# Nanobody mutations against the ribonuclease VapC

The target is the bacterial ribonuclease VapC: MRFLLDTNACVDYLTGRYPKAVKRIQESSPEDLCLSSVVVAELRYGADHSARRRTNHARIDALLAEIECLDFDLRAAAAYGRVRAQLEAAGRPIGPNDMLIAAHALSRRLSVVTDNVAEFGRVRGLKVRNWRQ

The starting nanobody is: QVQLQESGGGLVQAGGSLRLSCAASGRTLSILSMAWFRQTPGKEREFVAAIGLLRGTTLYADSVKGRLTISRGNAKNTVSLQMNVLKPDDTAVYYCAASYTLTKEDYDYWGQGTQVTVSS

Predicted starting complex, target first:
Amino acid sequence: MRFLLDTNACVDYLTGRYPKAVKRIQESSPEDLCLSSVVVAELRYGADHSARRRTNHARIDALLAEIECLDFDLRAAAAYGRVRAQLEAAGRPIGPNDMLIAAHALSRRLSVVTDNVAEFGRVRGLKVRNWRQ
Amino acid sequence: QVQLQESGGGLVQAGGSLRLSCAASGRTLSILSMAWFRQTPGKEREFVAAIGLLRGTTLYADSVKGRLTISRGNAKNTVSLQMNVLKPDDTAVYYCAASYTLTKEDYDYWGQGTQVTVSS
Repeated sequence: MRFLLDTNACVDYLTGRYPKAVKRIQESSPEDLCLSSVVVAELRYGADHSARRRTNHARIDALLAEIECLDFDLRAAAAYGRVRAQLEAAGRPIGPNDMLIAAHALSRRLSVVTDNVAEFGRVRGLKVRNWRQ
Repeated sequence: QVQLQESGGGLVQAGGSLRLSCAASGRTLSILSMAWFRQTPGKEREFVAAIGLLRGTTLYADSVKGRLTISRGNAKNTVSLQMNVLKPDDTAVYYCAASYTLTKEDYDYWGQGTQVTVSS
């Protein structure tokens, strides 16, 4: 397990909108990919907020049948404290859910796959990949 | 649009085997699953099996589990249905389908079908 997909990377895959990102996901060994339960929470909100609720939840279910979801556990919680303290000391905030996702990836020694390199790059020690490029 | 092409249908004696194949082409990047359905004259189309294209997660109808096996093919965006110990009741038109989901229903794209005939 090497790569944690952020919410936008999952949306890229589900919609097919960014062919390079989709192909990189398809070319990865399935065992190398995972999701955070925080990412799944954001996907579920997006489905509940959408005009096509039932269809979008079914797409999320299909994704979860194919990619392992990691629970945000006590190790991730400990990493979150360090991430938040580091970002606050630097005066360089990122989104609240992005902090949880970054901490989760750090706690599991995973690279984050995201198009938001500017924000995730602020997290000390985090490996970041942009598969849209 | 996604286009689906089935192959491998034909006539086989009861107890025999057959392998169906399906290839997807066109705008396939967002398809998450492919499936097989079958239909006999005068009946509704019936789910047979589905498979996820990323990890190969399978779903089966209870009536076919153990005799029919869905798998991903060697080529990208292909699936096959290995059909063993065939019975006359398996006689049907077999349709390939593709979806943005992985379920037993609600498929977005359909092939034209291939006839399987099992003689007694």

All structures and binding effects described here come from computation and have not been tested by experiment.

## L29V/G52K/T57R

What happens when the binder takes on L29V/G52K/T57R?

Prediction: Affinity is much lower, and the complex cannot be modeled reliably. In the starting design, Leu29 in CDR1 rests against target Pro19 and Val22. In CDR2, Gly52 grazes target Glu66, while Thr57 hydrogen-bonds to Glu66 and the Ala65 backbone. Two long, charged side chains may crowd this spot, but no single mutation can be blamed.

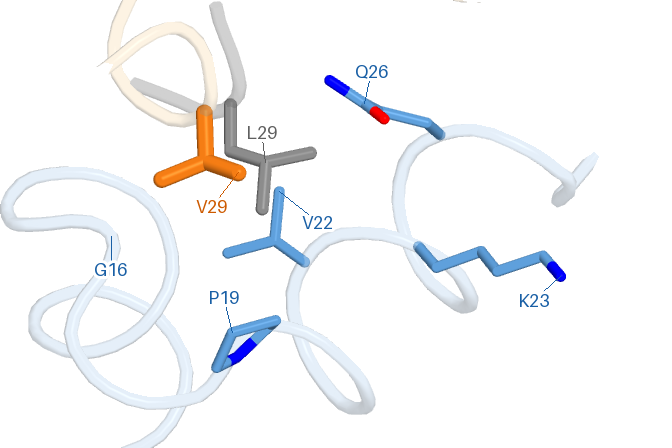
L29V near target Pro19 and Val22, with the old side chain gray, the new one orange and target residues blue. Dashes in these pictures mark polar contacts in a single prediction; the discussion ignores those that don't recur across predictions.

## L54F

How does L54F in CDR2 affect the starting design?

Prediction: The design is expected to be a much weaker binder. Leu54 lies against target Glu66 and Ile67 and forms a backbone hydrogen bond to Glu66. Phenylalanine keeps the hydrophobic character but adds bulk. With no dependable model of the mutant, the cause is unclear.

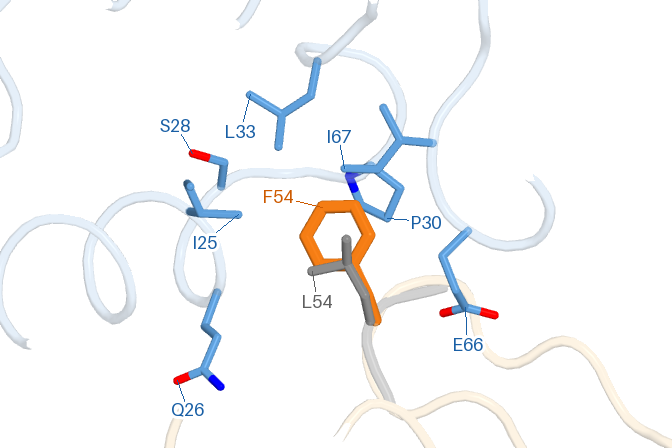
L54F with target Ile25, Pro30, Leu33, Glu66 and Ile67.

## L32F/L102F/E105D

What is the effect of L32F/L102F/E105D?

Prediction: The combination is predicted to be very damaging. Binder Leu32 in CDR1 contacts target Tyr13; in CDR3, Leu102 contacts target Ala62 and Glu105 brushes target Arg54. The new design has no well-defined placement. The rings might be too large, though their effects cannot be separated from that of the shorter acid.

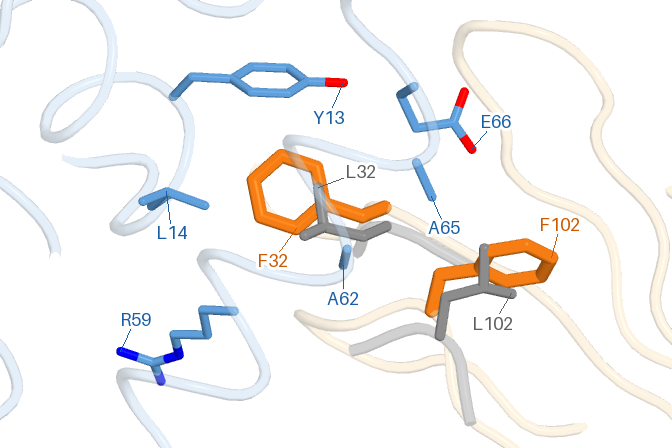
L32F and L102F near target Tyr13 and Ala62.

## T57S

How does the binder respond to T57S in CDR2?

Prediction: Its predicted affinity is far lower. Serine retains a hydroxyl that could in principle preserve the hydrogen bonding of Thr57 at target Ala65 and Glu66, yet no credible complex emerges. Threonine's methyl group may help orient that hydroxyl.

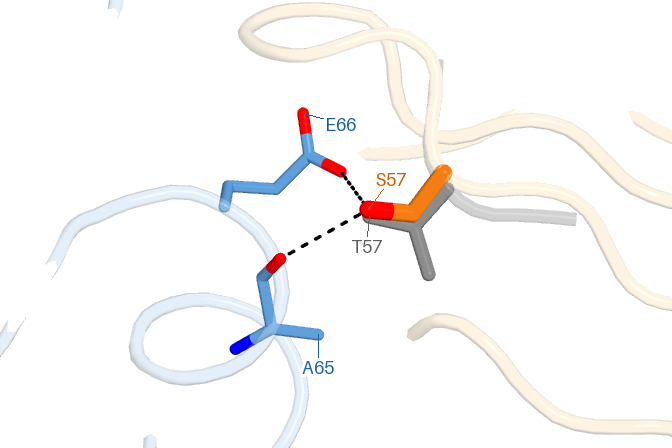
T57S beside target Ala65 and Glu66.

## L102I

What does L102I do in CDR3?

Prediction: This mutation is predicted to be highly damaging, leaving the binding geometry uncertain. Leu102 sits against target Ala62. Isoleucine is the same size but branches closer to the backbone, so shape may matter here as well as hydrophobicity.

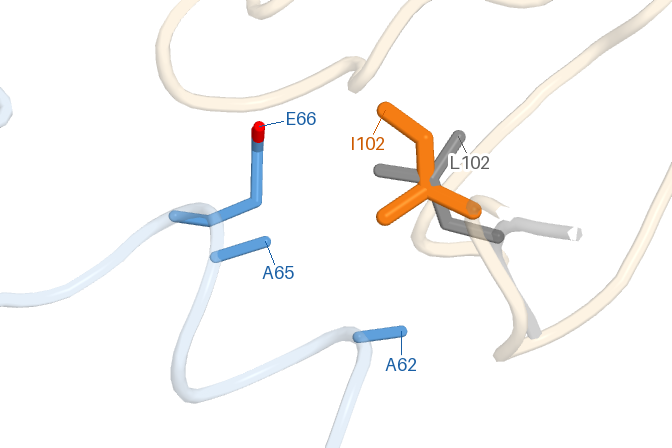
L102I with target Ala62, Ala65 and Glu66.

## Y100R

How does Y100R in CDR3 compare with the starting design?

Prediction: Affinity is higher, and Y100R becomes the working design. Tyr100 lies along target Arg59, and Arg100 keeps that contact while bringing two positive charges close together. Arginines can stack through their flat guanidinium groups, but the contacts alone do not explain the gain.

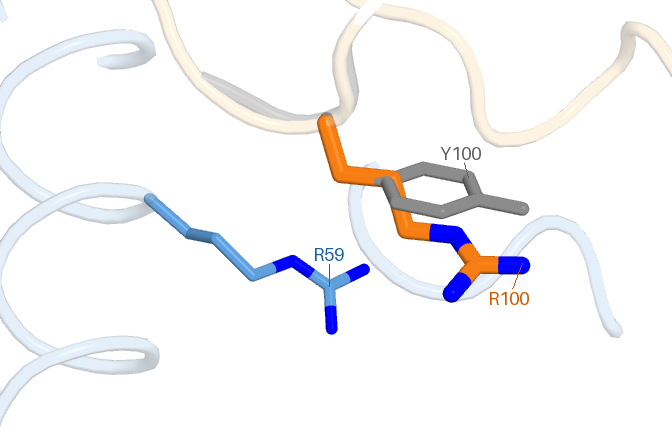
Y100R next to target Arg59.

## T57E

What follows from adding T57E to the working design?

Prediction: A much weaker binder is expected, with no trustworthy placement. Thr57 nestles against target Ala65 and hydrogen-bonds to its backbone and to Glu66. Glutamate lacks the hydroxyl and could repel Glu66. Since serine also fares poorly, the site probably depends on threonine's particular shape too.

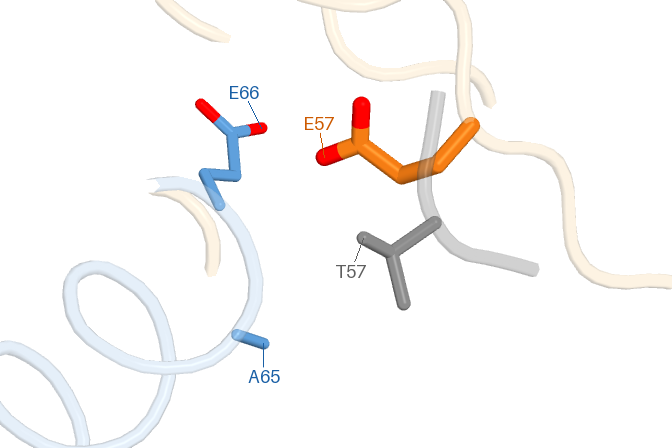
T57E beside target Ala65 and Glu66.

## T101P

What does T101P mean for CDR3?

Prediction: Affinity is far lower. Binder Thr101 contacts target Ala58 and Arg59 on a helix, whereas the proline design finds no clear position. Proline removes both the hydroxyl and the backbone NH and restricts the loop, any of which could disturb the fit.

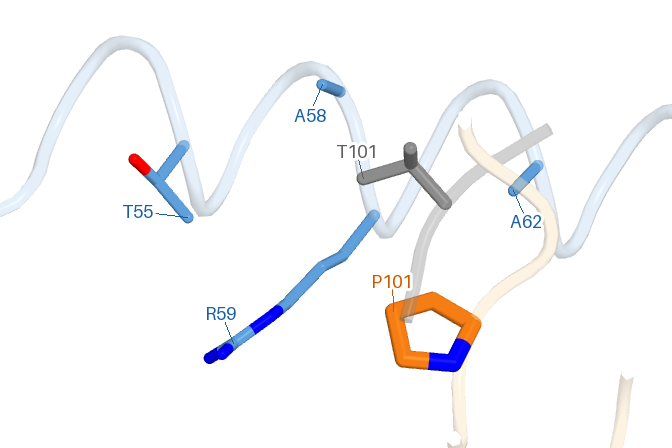
T101P near target Ala58 and Arg59.

## L53K

How does the working design fare with L53K in CDR2?

Prediction: The mutation is predicted to be severely damaging, and the model becomes unreliable. Leu53 hydrogen-bonds to target Glu66 through its backbone, which lysine could also do. The contacts therefore offer no explanation, although the leucine side chain may support the loop's shape.

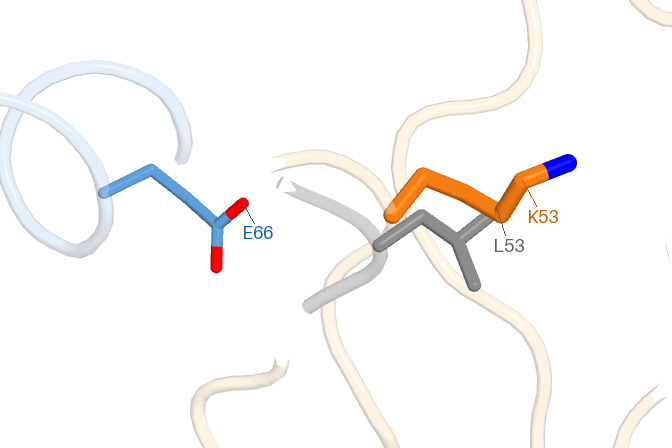
L53K near target Glu66.

## L54F with Arg100 present

What does L54F do in the design carrying Y100R?

Prediction: It is predicted to be advantageous, and the working design becomes L54F/Y100R. Here Leu54 touches target Ile25, Glu66 and Ile67. Phe54 gives up Ile25 but reaches Gln26, Pro30 and Leu33, keeping the other contacts and the backbone bond to Glu66. The ring appears to cover more of this largely hydrophobic patch. Its opposite outcome in the starting design shows that the prediction depends on the surrounding sequence.

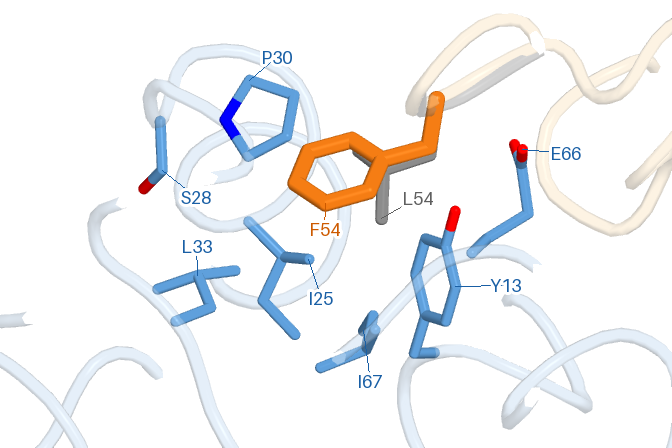
L54F among target Ile25, Pro30, Leu33, Glu66 and Ile67.

## S30G

What is the result of S30G in CDR1?

Prediction: Affinity is much lower. Binder Ser30 skims target Leu14, Thr15 and Gly16, and Gly30 does the same while also brushing Tyr13. So small a shift does not account for the drop; glycine may loosen the loop without a compensating interaction.

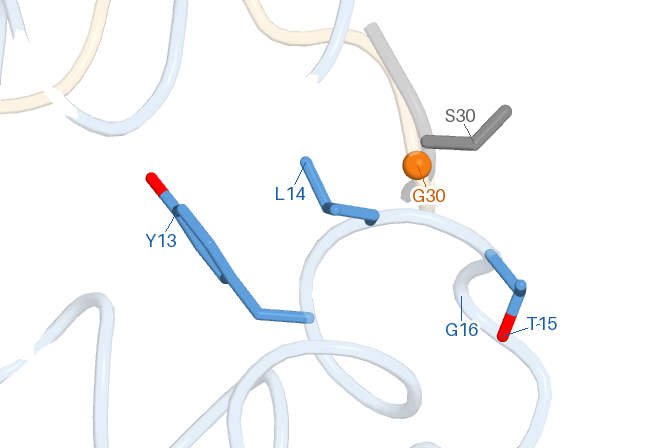
S30G alongside target Tyr13, Leu14, Thr15 and Gly16.

## R55K

How does R55K in CDR2 change the design?

Prediction: It is expected to be a far weaker binder, and its position on the target is unresolved. Arg55 contacts target Pro30 and Glu66, hydrogen-bonds to the Ala65 backbone and makes a backbone bond to Glu66. Lysine preserves the charge, so arginine's reach and hydrogen-bonding geometry may be what count.

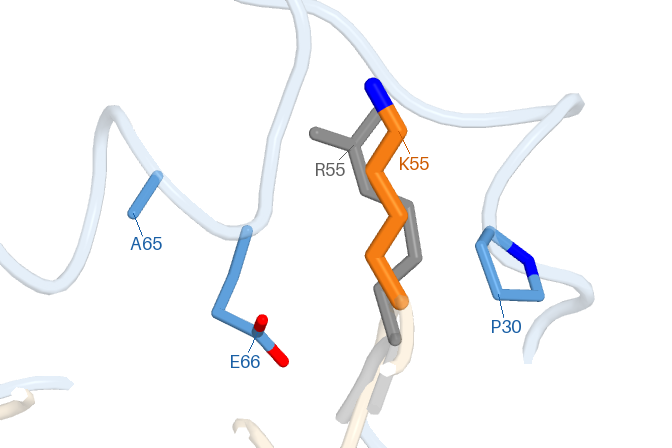
R55K with target Pro30, Ala65 and Glu66.

## R55L

What about R55L at the same position?

Prediction: Leucine is predicted to be very damaging and yields no convincing complex. It could offer a nonpolar surface to target Pro30, but its side chain cannot hydrogen-bond to Ala65. This again suggests a role for arginine's guanidinium group.

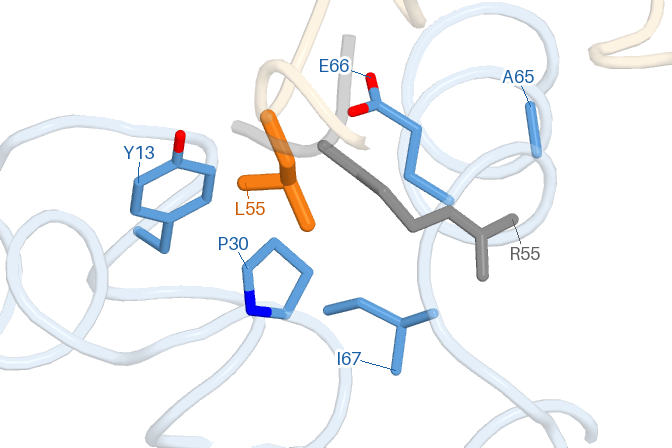
R55L near target Pro30, Ala65 and Glu66.

## S30G/L32M/R55K

How do S30G/L32M/R55K behave together?

Prediction: Affinity is lower, though the drop is smaller than with S30G or R55K alone. Gly30 stays in light contact with the target. Met32 keeps the Tyr13 contact of Leu32 and adds target Leu14 and Ala62. Lys55 retains Pro30 and Glu66 but loses the hydrogen bond to Ala65. Methionine's wider reach may partly offset the other mutations.

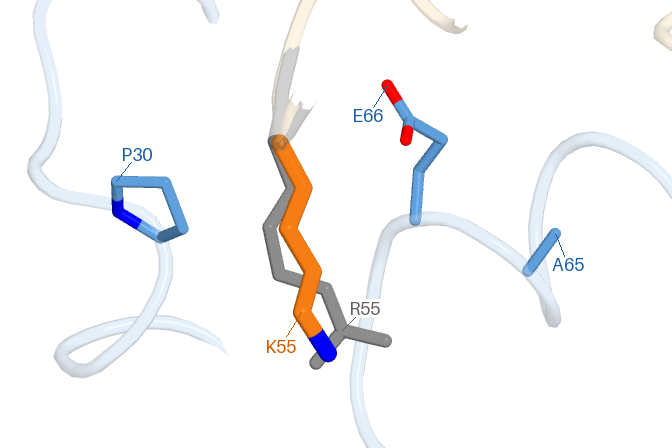
R55K, from the triple mutant, with target Pro30, Ala65 and Glu66.

## T101S

What happens with T101S in CDR3?

Prediction: The design is expected to be a much weaker binder and cannot be placed with confidence. Serine keeps the hydroxyl of Thr101 but drops its methyl group, leaving less surface to meet target Ala58 and Arg59. Together with the proline result, this suggests a close fit to threonine.

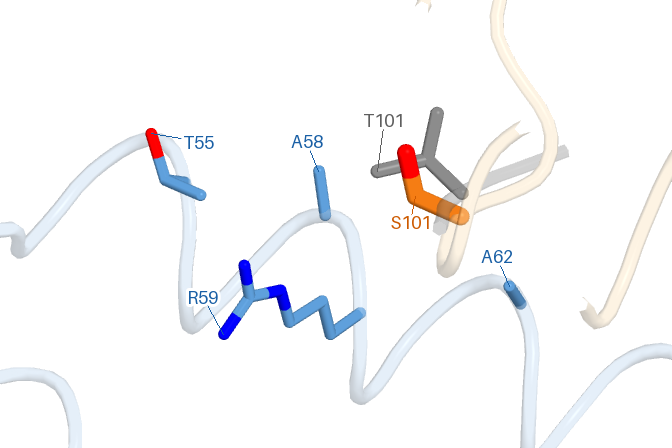
T101S near target Ala58 and Arg59.

## L29S/F54L/T101V

How does L29S/F54L/T101V compare with the working design?

Prediction: Affinity is far lower, with no reliable structure to inspect. Serine replaces the hydrophobic Leu29 at target Pro19 and Val22, leucine removes the Phe54 ring from the Pro30 and Leu33 patch, and valine swaps the Thr101 hydroxyl for a methyl. Their separate contributions are unknown.

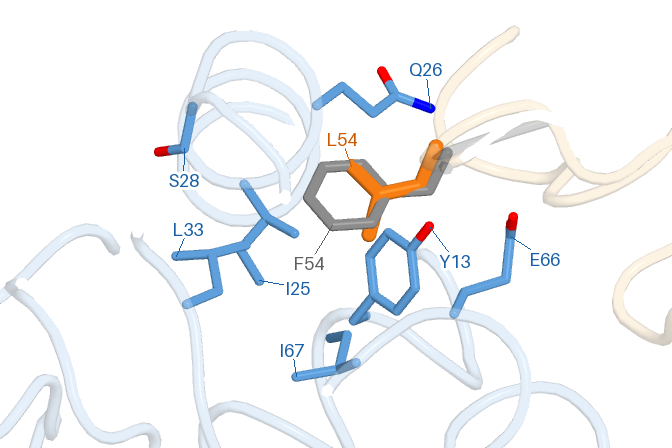
F54L with target Ile25, Gln26, Leu33, Glu66 and Ile67.

## F54H/T101V/D106W

What is the effect of F54H/T101V/D106W?

Prediction: The set is predicted to be strongly damaging, and the binding mode is undetermined. Histidine offers a more polar ring to the hydrophobic patch, valine again replaces Thr101, and tryptophan cannot make the salt bridge between CDR3 Asp106 and target Arg54. Any of these could contribute.

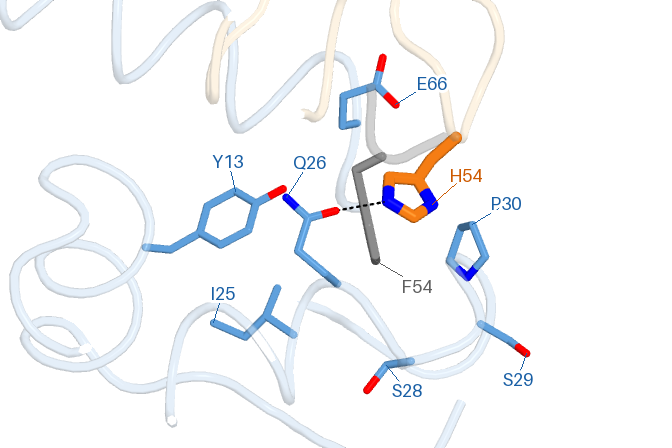
F54H near target Ile25, Gln26, Pro30 and Glu66.

## L29G/S30G/L32M

What comes of L29G/S30G/L32M in CDR1?

Prediction: This is expected to be a stronger binder and becomes the working design. Gly29 trades the leucine's packing at target Pro19 and Val22 for glancing contacts. Gly30 forms a backbone-to-backbone hydrogen bond with target Tyr13, and Met32 extends from Tyr13 to Ala62, Leu63 and Glu66.

Nearby, binder Thr28 gains a hydrogen bond to target Gln26, and binder Ile31 a backbone bond to Tyr13. Phe54 gains Tyr13 and loses Gln26, while Arg55 loses Pro30. The paired glycines may let CDR1 settle closer to the target, but the credit belongs to the three mutations together.

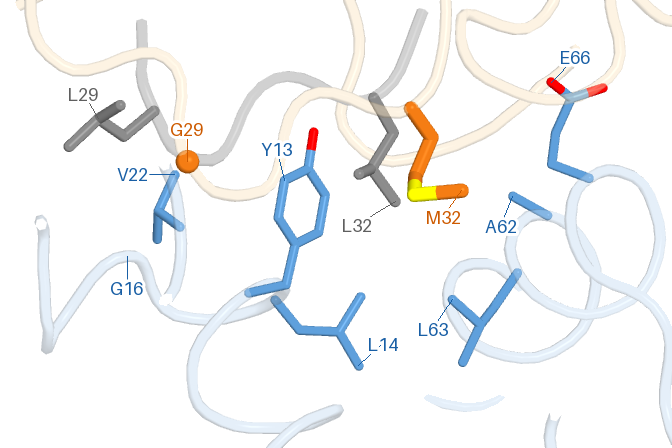
L32M and L29G with target Tyr13, Val22, Ala62, Leu63 and Glu66.

## The final design

The best design overall carries L29G/S30G/L32M/L54F/Y100R. Its interface is modeled with confidence, and its predicted affinity is much higher than that of the starting nanobody.

Its sequence is: QVQLQESGGGLVQAGGSLRLSCAASGRTGGIMSMAWFRQTPGKEREFVAAIGLFRGTTLYADSVKGRLTISRGNAKNTVSLQMNVLKPDDTAVYYCAASRTLTKEDYDYWGQGTQVTVSS

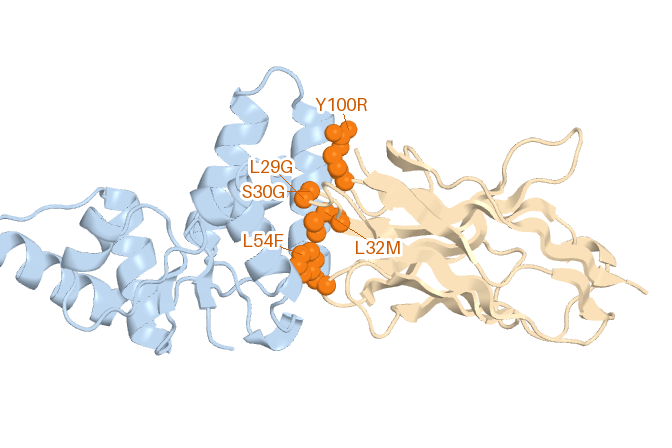
The final complex, with the target pale blue, the binder pale orange and side chains that differ from the start as orange spheres.

## What VapC wants from a binder

The predictions favor a CDR2 that holds target Glu66 through backbone hydrogen bonds from binder positions 53 to 57, with Leu53, Arg55 and Thr57 preserved. With Arg100 present, position 54 favors a hydrophobic ring, which in the final model meets target Tyr13, Ile25, Pro30, Leu33 and Ile67.

In CDR1, they favor Gly29, Gly30 and Met32 as a set, with backbone bonds to target Tyr13 and a flexible hydrophobic side chain reaching Ala62 and Leu63. In CDR3, they favor Arg100 against target Arg59, the small, branched Thr101 at Ala58 and Arg59, and Leu102 at Ala62.

The models argue against lysine at binder position 53, charged residues at 57, leucine at 55, proline at 101 and Gly30 on its own. Even the conservative R55K, T57S, T101S and L102I are predicted to be very damaging, suggesting that this surface demands exact side-chain shapes as well as suitable chemistry.